# Fitting an antibody to replication initiator protein A

A glutamate sits on a loop of replication initiator protein A from Leuconostoc, surrounded by four side chains of our starting antibody. The heavy chain covers this loop, while the light chain reaches the neighboring helices.

Target: MERISLKQVETSERFYRVPKALLLNPFYKCLKPEAKLAYSLLRNRFNLSISNEWIDSKGDVYLYYPNEKLAHDLNVGKDKVIRIKKELHEYGLLEE

Starting antibody Fv: VH: QVQLQQPGAELVKPGASVKLSCKASGYTISDYFMNWVKQRPGQGLEWIGNIYSKDGYINYNEKFKRKATLTVDTSSSTAYMQLSSLTSDDSAVYYCVRLGRGKEPTFYWGQGTLVTVSA VL: DIVMTQAAPSVSVTPGESVSISCRSSKSLYEDDLGTFLYWFLQRPGQSPQLLIYRASGRASGVPDRFSGSGSGTAFTLRISRVEAEDVGVYYCLQTFQLPLTFGAGTKLELK

Structure prediction before any mutation:
Amino acid sequence: MERISLKQVETSERFYRVPKALLLNPFYKCLKPEAKLAYSLLRNRFNLSISNEWIDSKGDVYLYYPNEKLAHDLNVGKDKVIRIKKELHEYGLLEE
Amino acid sequence: QVQLQQPGAELVKPGASVKLSCKASGYTISDYFMNWVKQRPGQGLEWIGNIYSKDGYINYNEKFKRKATLTVDTSSSTAYMQLSSLTSDDSAVYYCVRLGRGKEPTFYWGQGTLVTVSA
Amino acid sequence: DIVMTQAAPSVSVTPGESVSISCRSSKSLYEDDLGTFLYWFLQRPGQSPQLLIYRASGRASGVPDRFSGSGSGTAFTLRISRVEAEDVGVYYCLQTFQLPLTFGAGTKLELK
Repeated sequence: MERISLKQVETSERFYRVPKALLLNPFYKCLKPEAKLAYSLLRNRFNLSISNEWIDSKGDVYLYYPNEKLAHDLNVGKDKVIRIKKELHEYGLLEE
Repeated sequence: QVQLQQPGAELVKPGASVKLSCKASGYTISDYFMNWVKQRPGQGLEWIGNIYSKDGYINYNEKFKRKATLTVDTSSSTAYMQLSSLTSDDSAVYYCVRLGRGKEPTFYWGQGTLVTVSA
Repeated sequence: DIVMTQAAPSVSVTPGESVSISCRSSKSLYEDDLGTFLYWFLQRPGQSPQLLIYRASGRASGVPDRFSGSGSGTAFTLRISRVEAEDVGVYYCLQTFQLPLTFGAGTKLELK
């Protein structure tokens, strides 16, 4: 049996939560890994908006996550971010 | 002027329920969350939960999920919090609170309702 | 849940002097490009809490400039210069970084 040792990431460890369903539910099997990670990043910003009650008069949550920032955080091109968001929409995980 | 009006006091018996009111004026109550905060005498502040009535979106602090029920009557511009199965631990001042939006990070507090649970 | 700790339950200060009140969080309240989600309130005797400092360092409208906030990450300080009698009360920090919203236990300011 293989043994591995993990070094901790530096300081103030904060985590993004990845819902187990994205990994384990067969419905999400073909959702690409970068889209699963993107969902967790977007969900964090959505949760922050909820905590601060950033909702407009129509009841829509202000989600402060520009495509450029998402591209930077995922280390992908802007075209990939657009494709990722389209994939999330197709799986019912994002609406804009 | 945004104002949140709460009754000053409620005297209730152990085991009963009480429904606390918070009447909002100066804005449309369904456009904002309404928060509720508990303060026991000589103790700090605890967030109970909030409600956004336009979509029925409610968040509870897990500690209060079985104690408090949040509702809003939009037609009377009044938010409500029902506290059930009252015990002496529920004796406290309860505030309704609305957060500001946009460029003005303001908190609007009601004057608080003193709930006294007494046999 | 994020635990907010105000280690000092009270502080005493001579009128006209300065005081600092500390608050620590069990997790960072900083989100890059959006800032720090920490607030300071004063509750005077018999009154509802009043916002003093928003987003760790912004002074709320109508609050005297002798109140200032500083800190980032997990450690925060409220500074009050030239303390006056009207500053007496309990000071609370609040985080809005995640639900449930949580307050510090409070620090009572008293005059010597």

All structures and binding outcomes here are predicted, not measured. Numbering is sequential along each chain, not an antibody scheme.

## 1. Heavy-chain Asp55Glu

The Asp55Glu variant's predicted affinity is higher than the starting design's. In CDR-H2, aspartate only grazes target Gly59, while the longer glutamate approaches the like-charged target Asp60. Other residues gain packing on target Gly59 and Val61 but lose hydrogen bonds, so the contacts offer no clear explanation. This becomes the current lead.

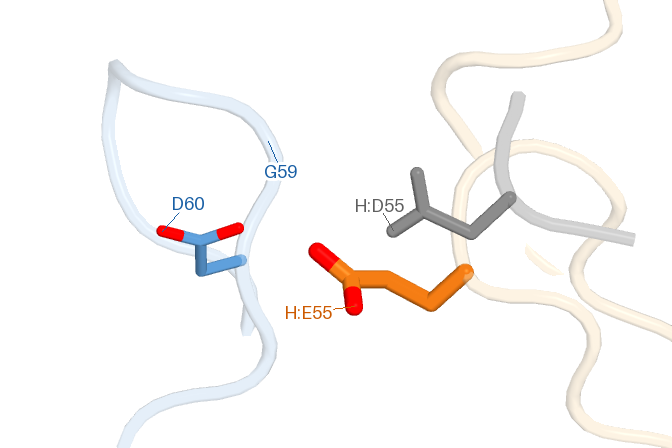
Heavy-chain Asp55Glu, old side chain gray and new orange, with target Gly59 and Asp60 in blue. Only one of the repeated predictions is pictured each time, with dashes for its possible hydrogen bonds; the text counts only contacts that most of the models share.

## 2. Heavy-chain Tyr52Asn

When you put Tyr52Asn into the current lead, predicted affinity falls. The tyrosine lies against target Ile55, Gly59 and Val61 and hydrogen-bonds to the Gly59 backbone. The variant cannot be placed reliably, but asparagine is probably too small and polar to cover this patch.

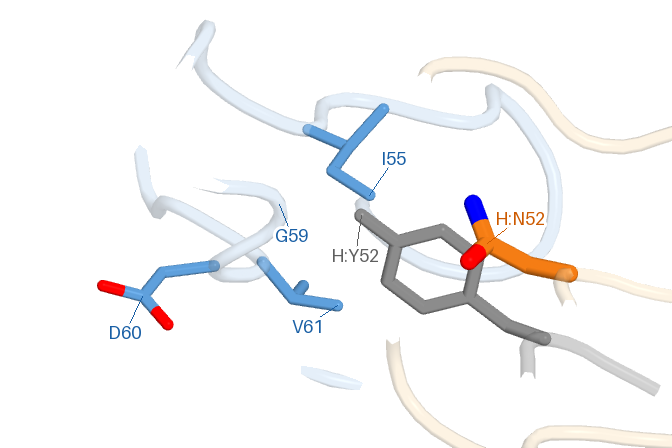
Heavy-chain Tyr52Asn with target Ile55, Gly59, Asp60 and Val61.

## 3. Heavy-chain Leu99Ile and light-chain Asp32Asn

The binder with Leu99Ile and Asp32Asn should bind less avidly than the current lead, the prediction says. Isoleucine preserves leucine's packing against target Glu53. Neutral asparagine gives up a salt bridge to target Lys69 and a backbone hydrogen bond to target Arg45, making it the likelier cause, though neither edit is tested alone.

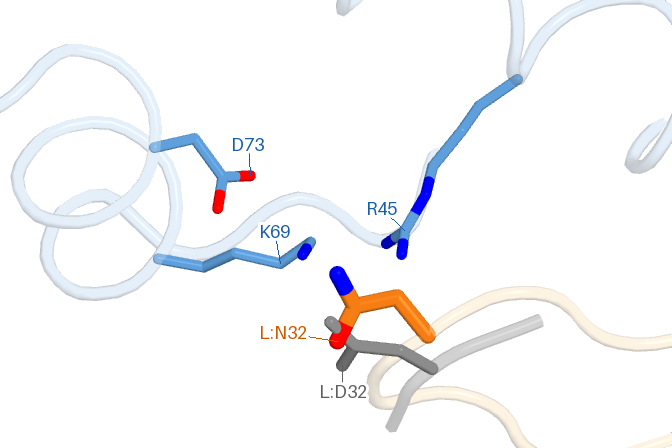
Light-chain Asp32Asn with target Arg45, Lys69 and Asp73.

## 4. Light-chain Asp32Ser and Leu34Asp

Adding Asp32Ser and Leu34Asp is expected to weaken binding, and no dependable structure emerges. CDR-L1 loses both the acid paired with target Lys69 and the leucine nestled against target Arg45, Trp54 and Tyr64. Either loss could matter.

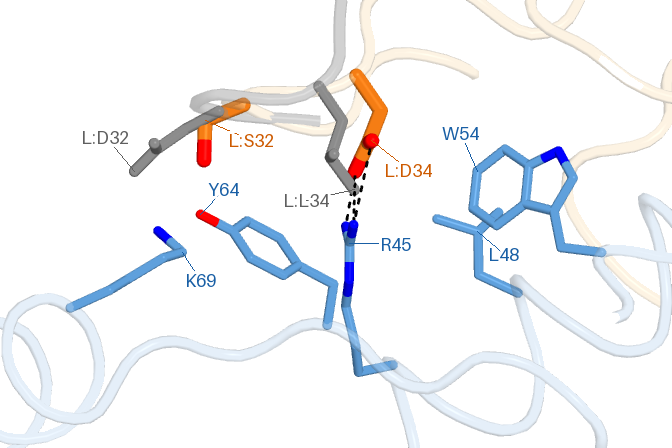
Light-chain Asp32Ser and Leu34Asp with target Arg45, Leu48, Trp54, Tyr64 and Lys69.

## 5. Light-chain Phe97Leu

Computed for Phe97Leu: essentially unaltered binding. The CDR-L3 ring rests on target Arg14, whereas leucine just brushes target Leu48 and Ser51. The ring seems dispensable, but the current lead stays.

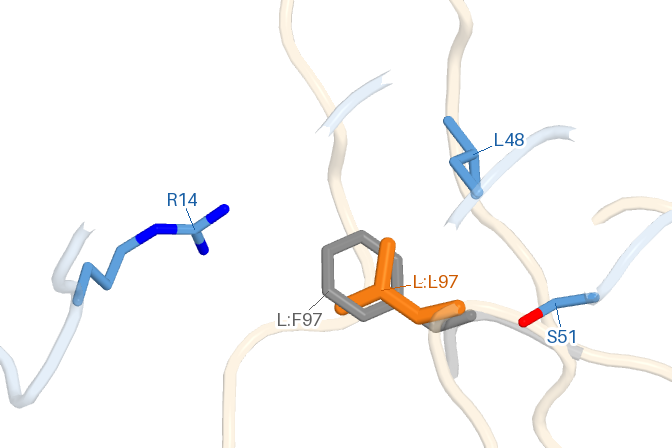
Light-chain Phe97Leu with target Arg14, Leu48 and Ser51.

## 6. Heavy-chain Phe33Leu

The Phe33Leu variant's modelled affinity is lower than the current lead's. This CDR-H1 phenylalanine spans target Glu53, Ile55 and Val61. Leucine's placement is uncertain, but it plausibly cannot match the ring's broad, flat surface.

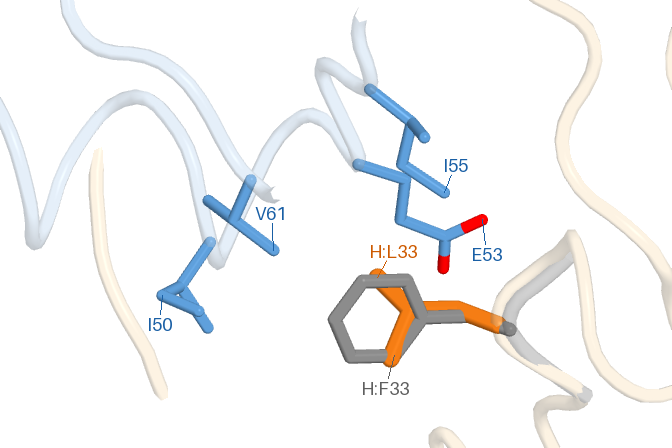
Heavy-chain Phe33Leu, laid onto the earlier design's pose, with target Ile50, Glu53, Ile55 and Val61.

## 7. Heavy-chain Glu55Tyr and Arg101Lys

When you put in Glu55Tyr and Arg101Lys, predicted affinity roughly holds. Tyrosine removes the negative charge near target Asp60 and hydrogen-bonds to the target backbone at Ser57 and Lys58. Lysine loses most of arginine's contact with target Ile55. These effects may cancel, and neither edit is kept.

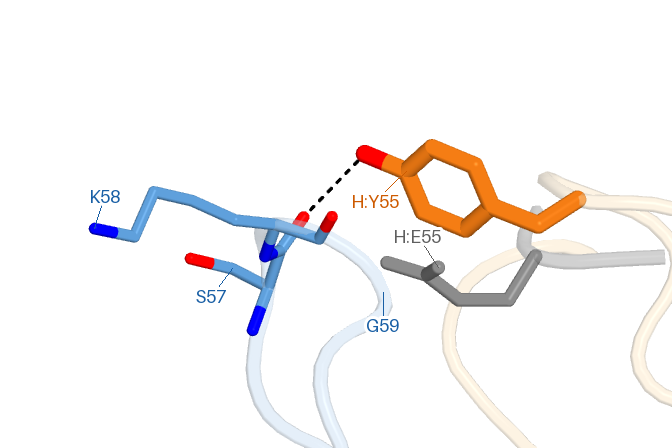
Heavy-chain Glu55Tyr, the old binder laid onto the new pose, with target Ser57, Lys58 and Gly59.

## 8. Light-chain Tyr39Phe and Leu99Val

The binder with Tyr39Phe and Leu99Val is predicted to bind far less avidly than the current lead. Beforehand, the tyrosine skims target Asn52 and the leucine leans on target Ser51. The edits remove only a hydroxyl and a methylene, and without a trustworthy structure the large drop remains unexplained.

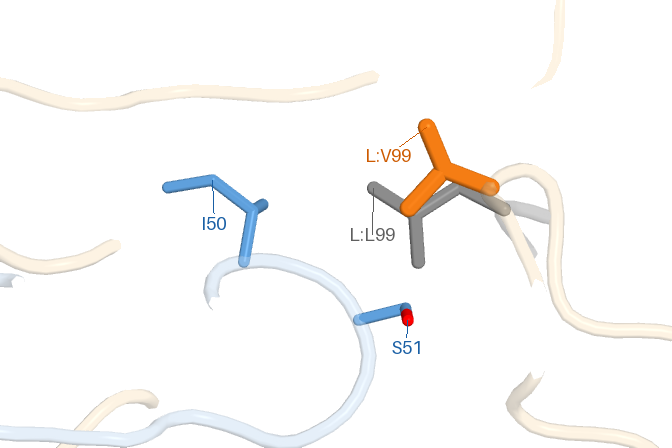
Light-chain Leu99Val with target Ile50 and Ser51.

## 9. Heavy-chain Glu55Ile

Adding Glu55Ile should leave computed binding much the same, so glutamate stays. Isoleucine avoids the like charge of target Asp60 but scarcely reaches target Gly59. This position apparently does not need an acid.

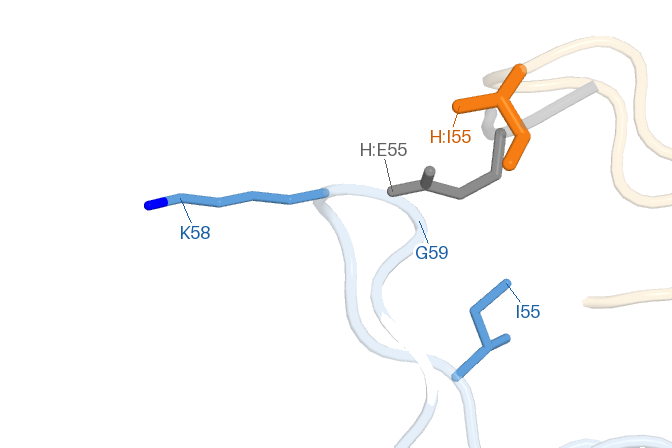
Heavy-chain Glu55Ile, the old binder laid onto the new pose, with target Ile55, Lys58 and Gly59.

## 10. Light-chain Arg55Tyr

Computed for Arg55Tyr: about the same binding, so the current lead stands. Both side chains make only glancing contact with target Trp54, suggesting that this CDR-L2 position is peripheral.

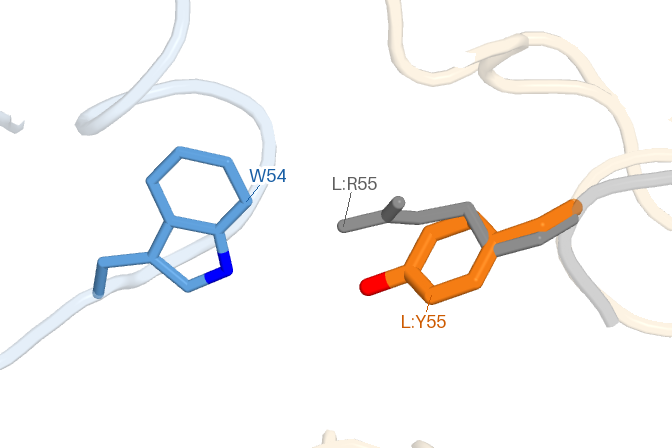
Light-chain Arg55Tyr with target Trp54.

## 11. Heavy-chain Leu99Thr and light-chain Leu101Lys

With Leu99Thr and Leu101Lys, the variant's predicted affinity is higher than the current lead's. In CDR-H3, threonine keeps leucine's packing on target Glu53 and adds a hydrogen bond to it. In CDR-L3, a leucine that hardly meets target Ser51 becomes a lysine salt-bridged to the same Glu53.

Heavy-chain Asn50 also regains its hydrogen bond to that glutamate. An enclosed carboxylate probably prefers these polar partners to hydrocarbon. The edits share the credit, and both join the current lead.

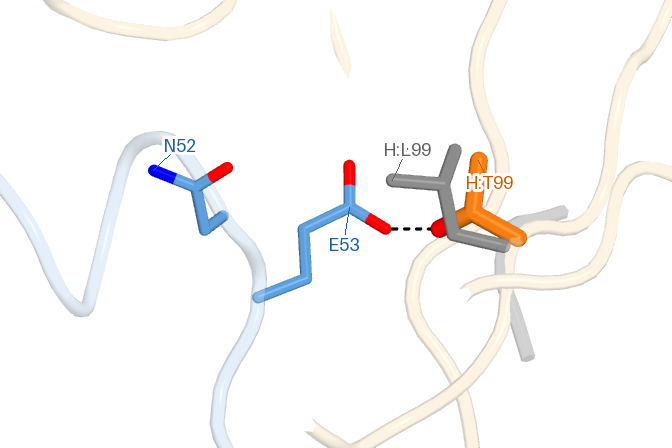
Heavy-chain Leu99Thr with target Asn52 and Glu53.

## 12. Heavy-chain Asn59Gly and light-chain Thr36Val

When you put in Asn59Gly and Thr36Val, predicted affinity rises. Glycine drops asparagine's faint contact with target Ile50, and neither threonine nor valine steadily touches the target. Heavy-chain Glu55 gains a hydrogen bond to the target Val61 backbone while other contacts disappear. The cause is unclear and may involve loop shape. Both edits are carried forward.

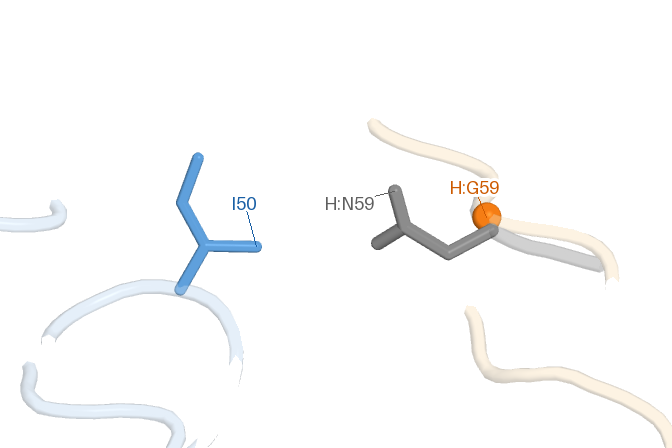
Heavy-chain Asn59Gly with target Ile50.

## 13. Light-chain Leu34Tyr

The binder with Leu34Tyr is expected to bind less avidly than the current lead. Tyrosine retains leucine's contacts with target Arg45, Trp54 and Tyr64, reaches target Leu48 and hydrogen-bonds to the Tyr64 backbone. These added contacts do not explain the loss, though the ring may be too bulky here.

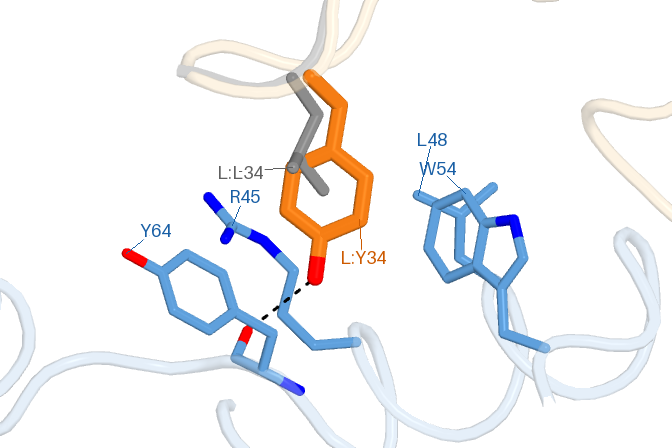
Light-chain Leu34Tyr with target Arg45, Leu48, Trp54 and Tyr64.

## 14. Heavy-chain Asp31Ser

Adding Asp31Ser makes little difference to predicted binding, and it is not kept. Either residue only grazes target Ile55, so this CDR-H1 charge probably contributes little.

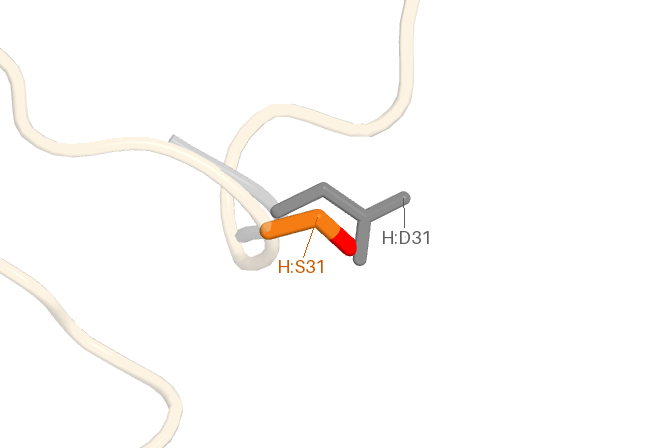
Heavy-chain Asp31Ser, with no target residue close enough to draw.

## 15. Light-chain Glu31Tyr and Lys101Arg

Computed for Glu31Tyr with Lys101Arg: far weaker binding. Tyrosine keeps the packing on target Arg45 and Leu48 and hydrogen-bonds to target Asn44, but forfeits glutamate's salt bridges to target Arg14 and Arg45. Neighboring backbone hydrogen bonds to both vanish too. The new arginine still pairs with target Glu53, so the missing acid is the likelier cause, though it is not tested alone.

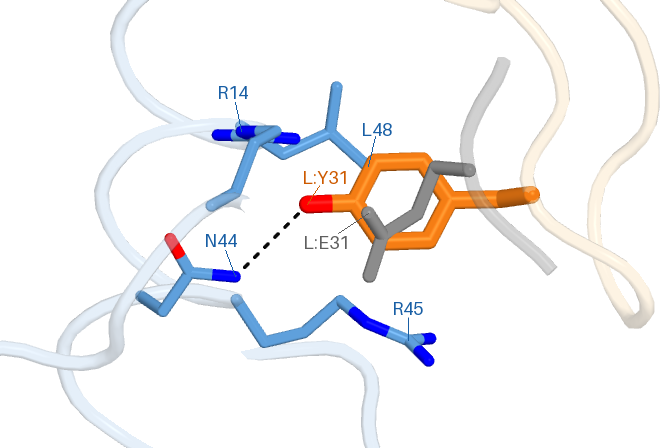
Light-chain Glu31Tyr with target Arg14, Asn44, Arg45 and Leu48.

## 16. Heavy-chain Thr99Pro and Gly102Ser

When you put Thr99Pro and Gly102Ser into CDR-H3, modelled affinity roughly holds, and the current lead stays. Proline touches target Glu53 without threonine's hydrogen bond, suggesting that bond is not essential. Serine bonds to the target Ile55 backbone, replacing glycine's backbone bond to target Trp54.

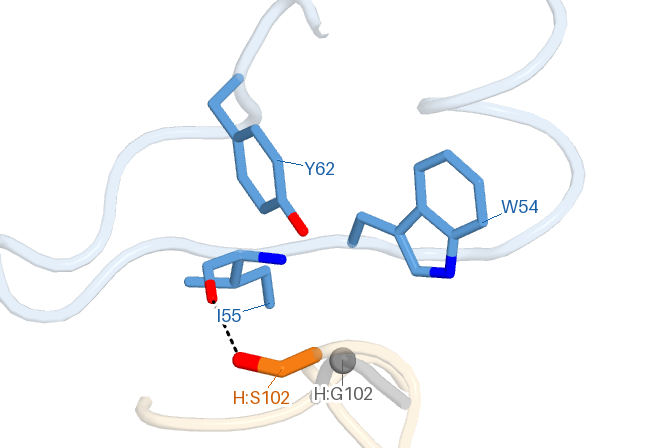
Heavy-chain Gly102Ser with target Trp54, Ile55 and Tyr62.

## 17. Heavy-chain Gly102Ala and light-chain Gln98Thr

The binder with Gly102Ala and Gln98Thr is predicted to bind about as avidly as the current lead. Alanine keeps the backbone hydrogen bond to target Trp54, and threonine, like glutamine, merely brushes target Ser51. Neither edit is kept.

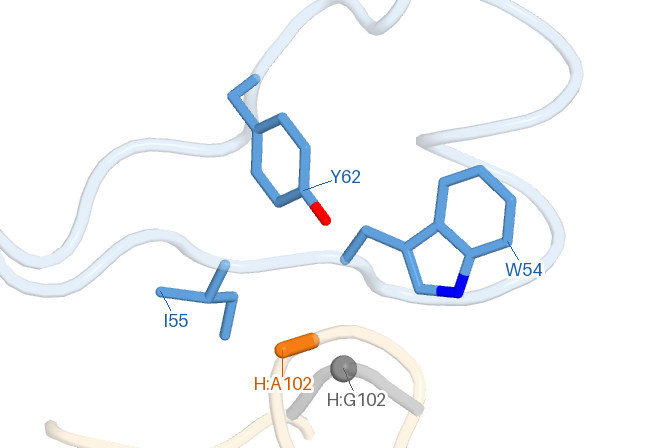
Heavy-chain Gly102Ala with target Trp54, Ile55 and Tyr62.

## What this target wants

The best design comes from trial 12 and carries heavy-chain Asp55Glu, Asn59Gly and Leu99Thr with light-chain Thr36Val and Leu101Lys. It is predicted to bind far better than the start, with moderate confidence in the modelled interface.

Final design: VH: QVQLQQPGAELVKPGASVKLSCKASGYTISDYFMNWVKQRPGQGLEWIGNIYSKEGYIGYNEKFKRKATLTVDTSSSTAYMQLSSLTSDDSAVYYCVRTGRGKEPTFYWGQGTLVTVSA VL: DIVMTQAAPSVSVTPGESVSISCRSSKSLYEDDLGVFLYWFLQRPGQSPQLLIYRASGRASGVPDRFSGSGSGTAFTLRISRVEAEDVGVYYCLQTFQLPKTFGAGTKLELK

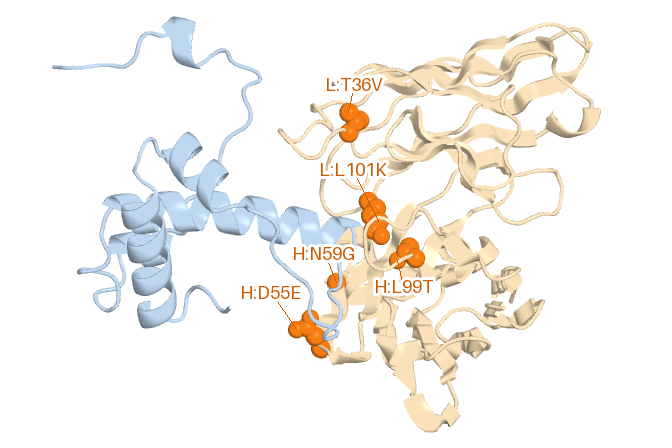
The final complex, target pale blue and binder pale orange, with side chains that differ from the start as orange spheres.

The predictions favor polar partners around target Glu53: heavy-chain Asn35 and Asn50, plus light-chain Lys101 paired with heavy-chain Thr99, although threonine's hydrogen bond looks optional. Over target Ile55 and Val61, they favor aromatic rings at heavy-chain 33 and 52.

Facing target Arg14, Arg45 and Lys69, they appear to favor acids at light-chain 31 and 32, judging from paired edits. Against target Trp54 and Tyr64, they prefer leucine to tyrosine at light-chain 34. They also favor heavy-chain Gly59 together with light-chain Val36, for unclear reasons.

Heavy-chain 31, 55 and 102 and light-chain 55, 97 and 98 tolerate some variation. The predictions argue against removing the two heavy-chain rings, neutralizing the two light-chain acids, or trimming light-chain Tyr39 and Leu99 together.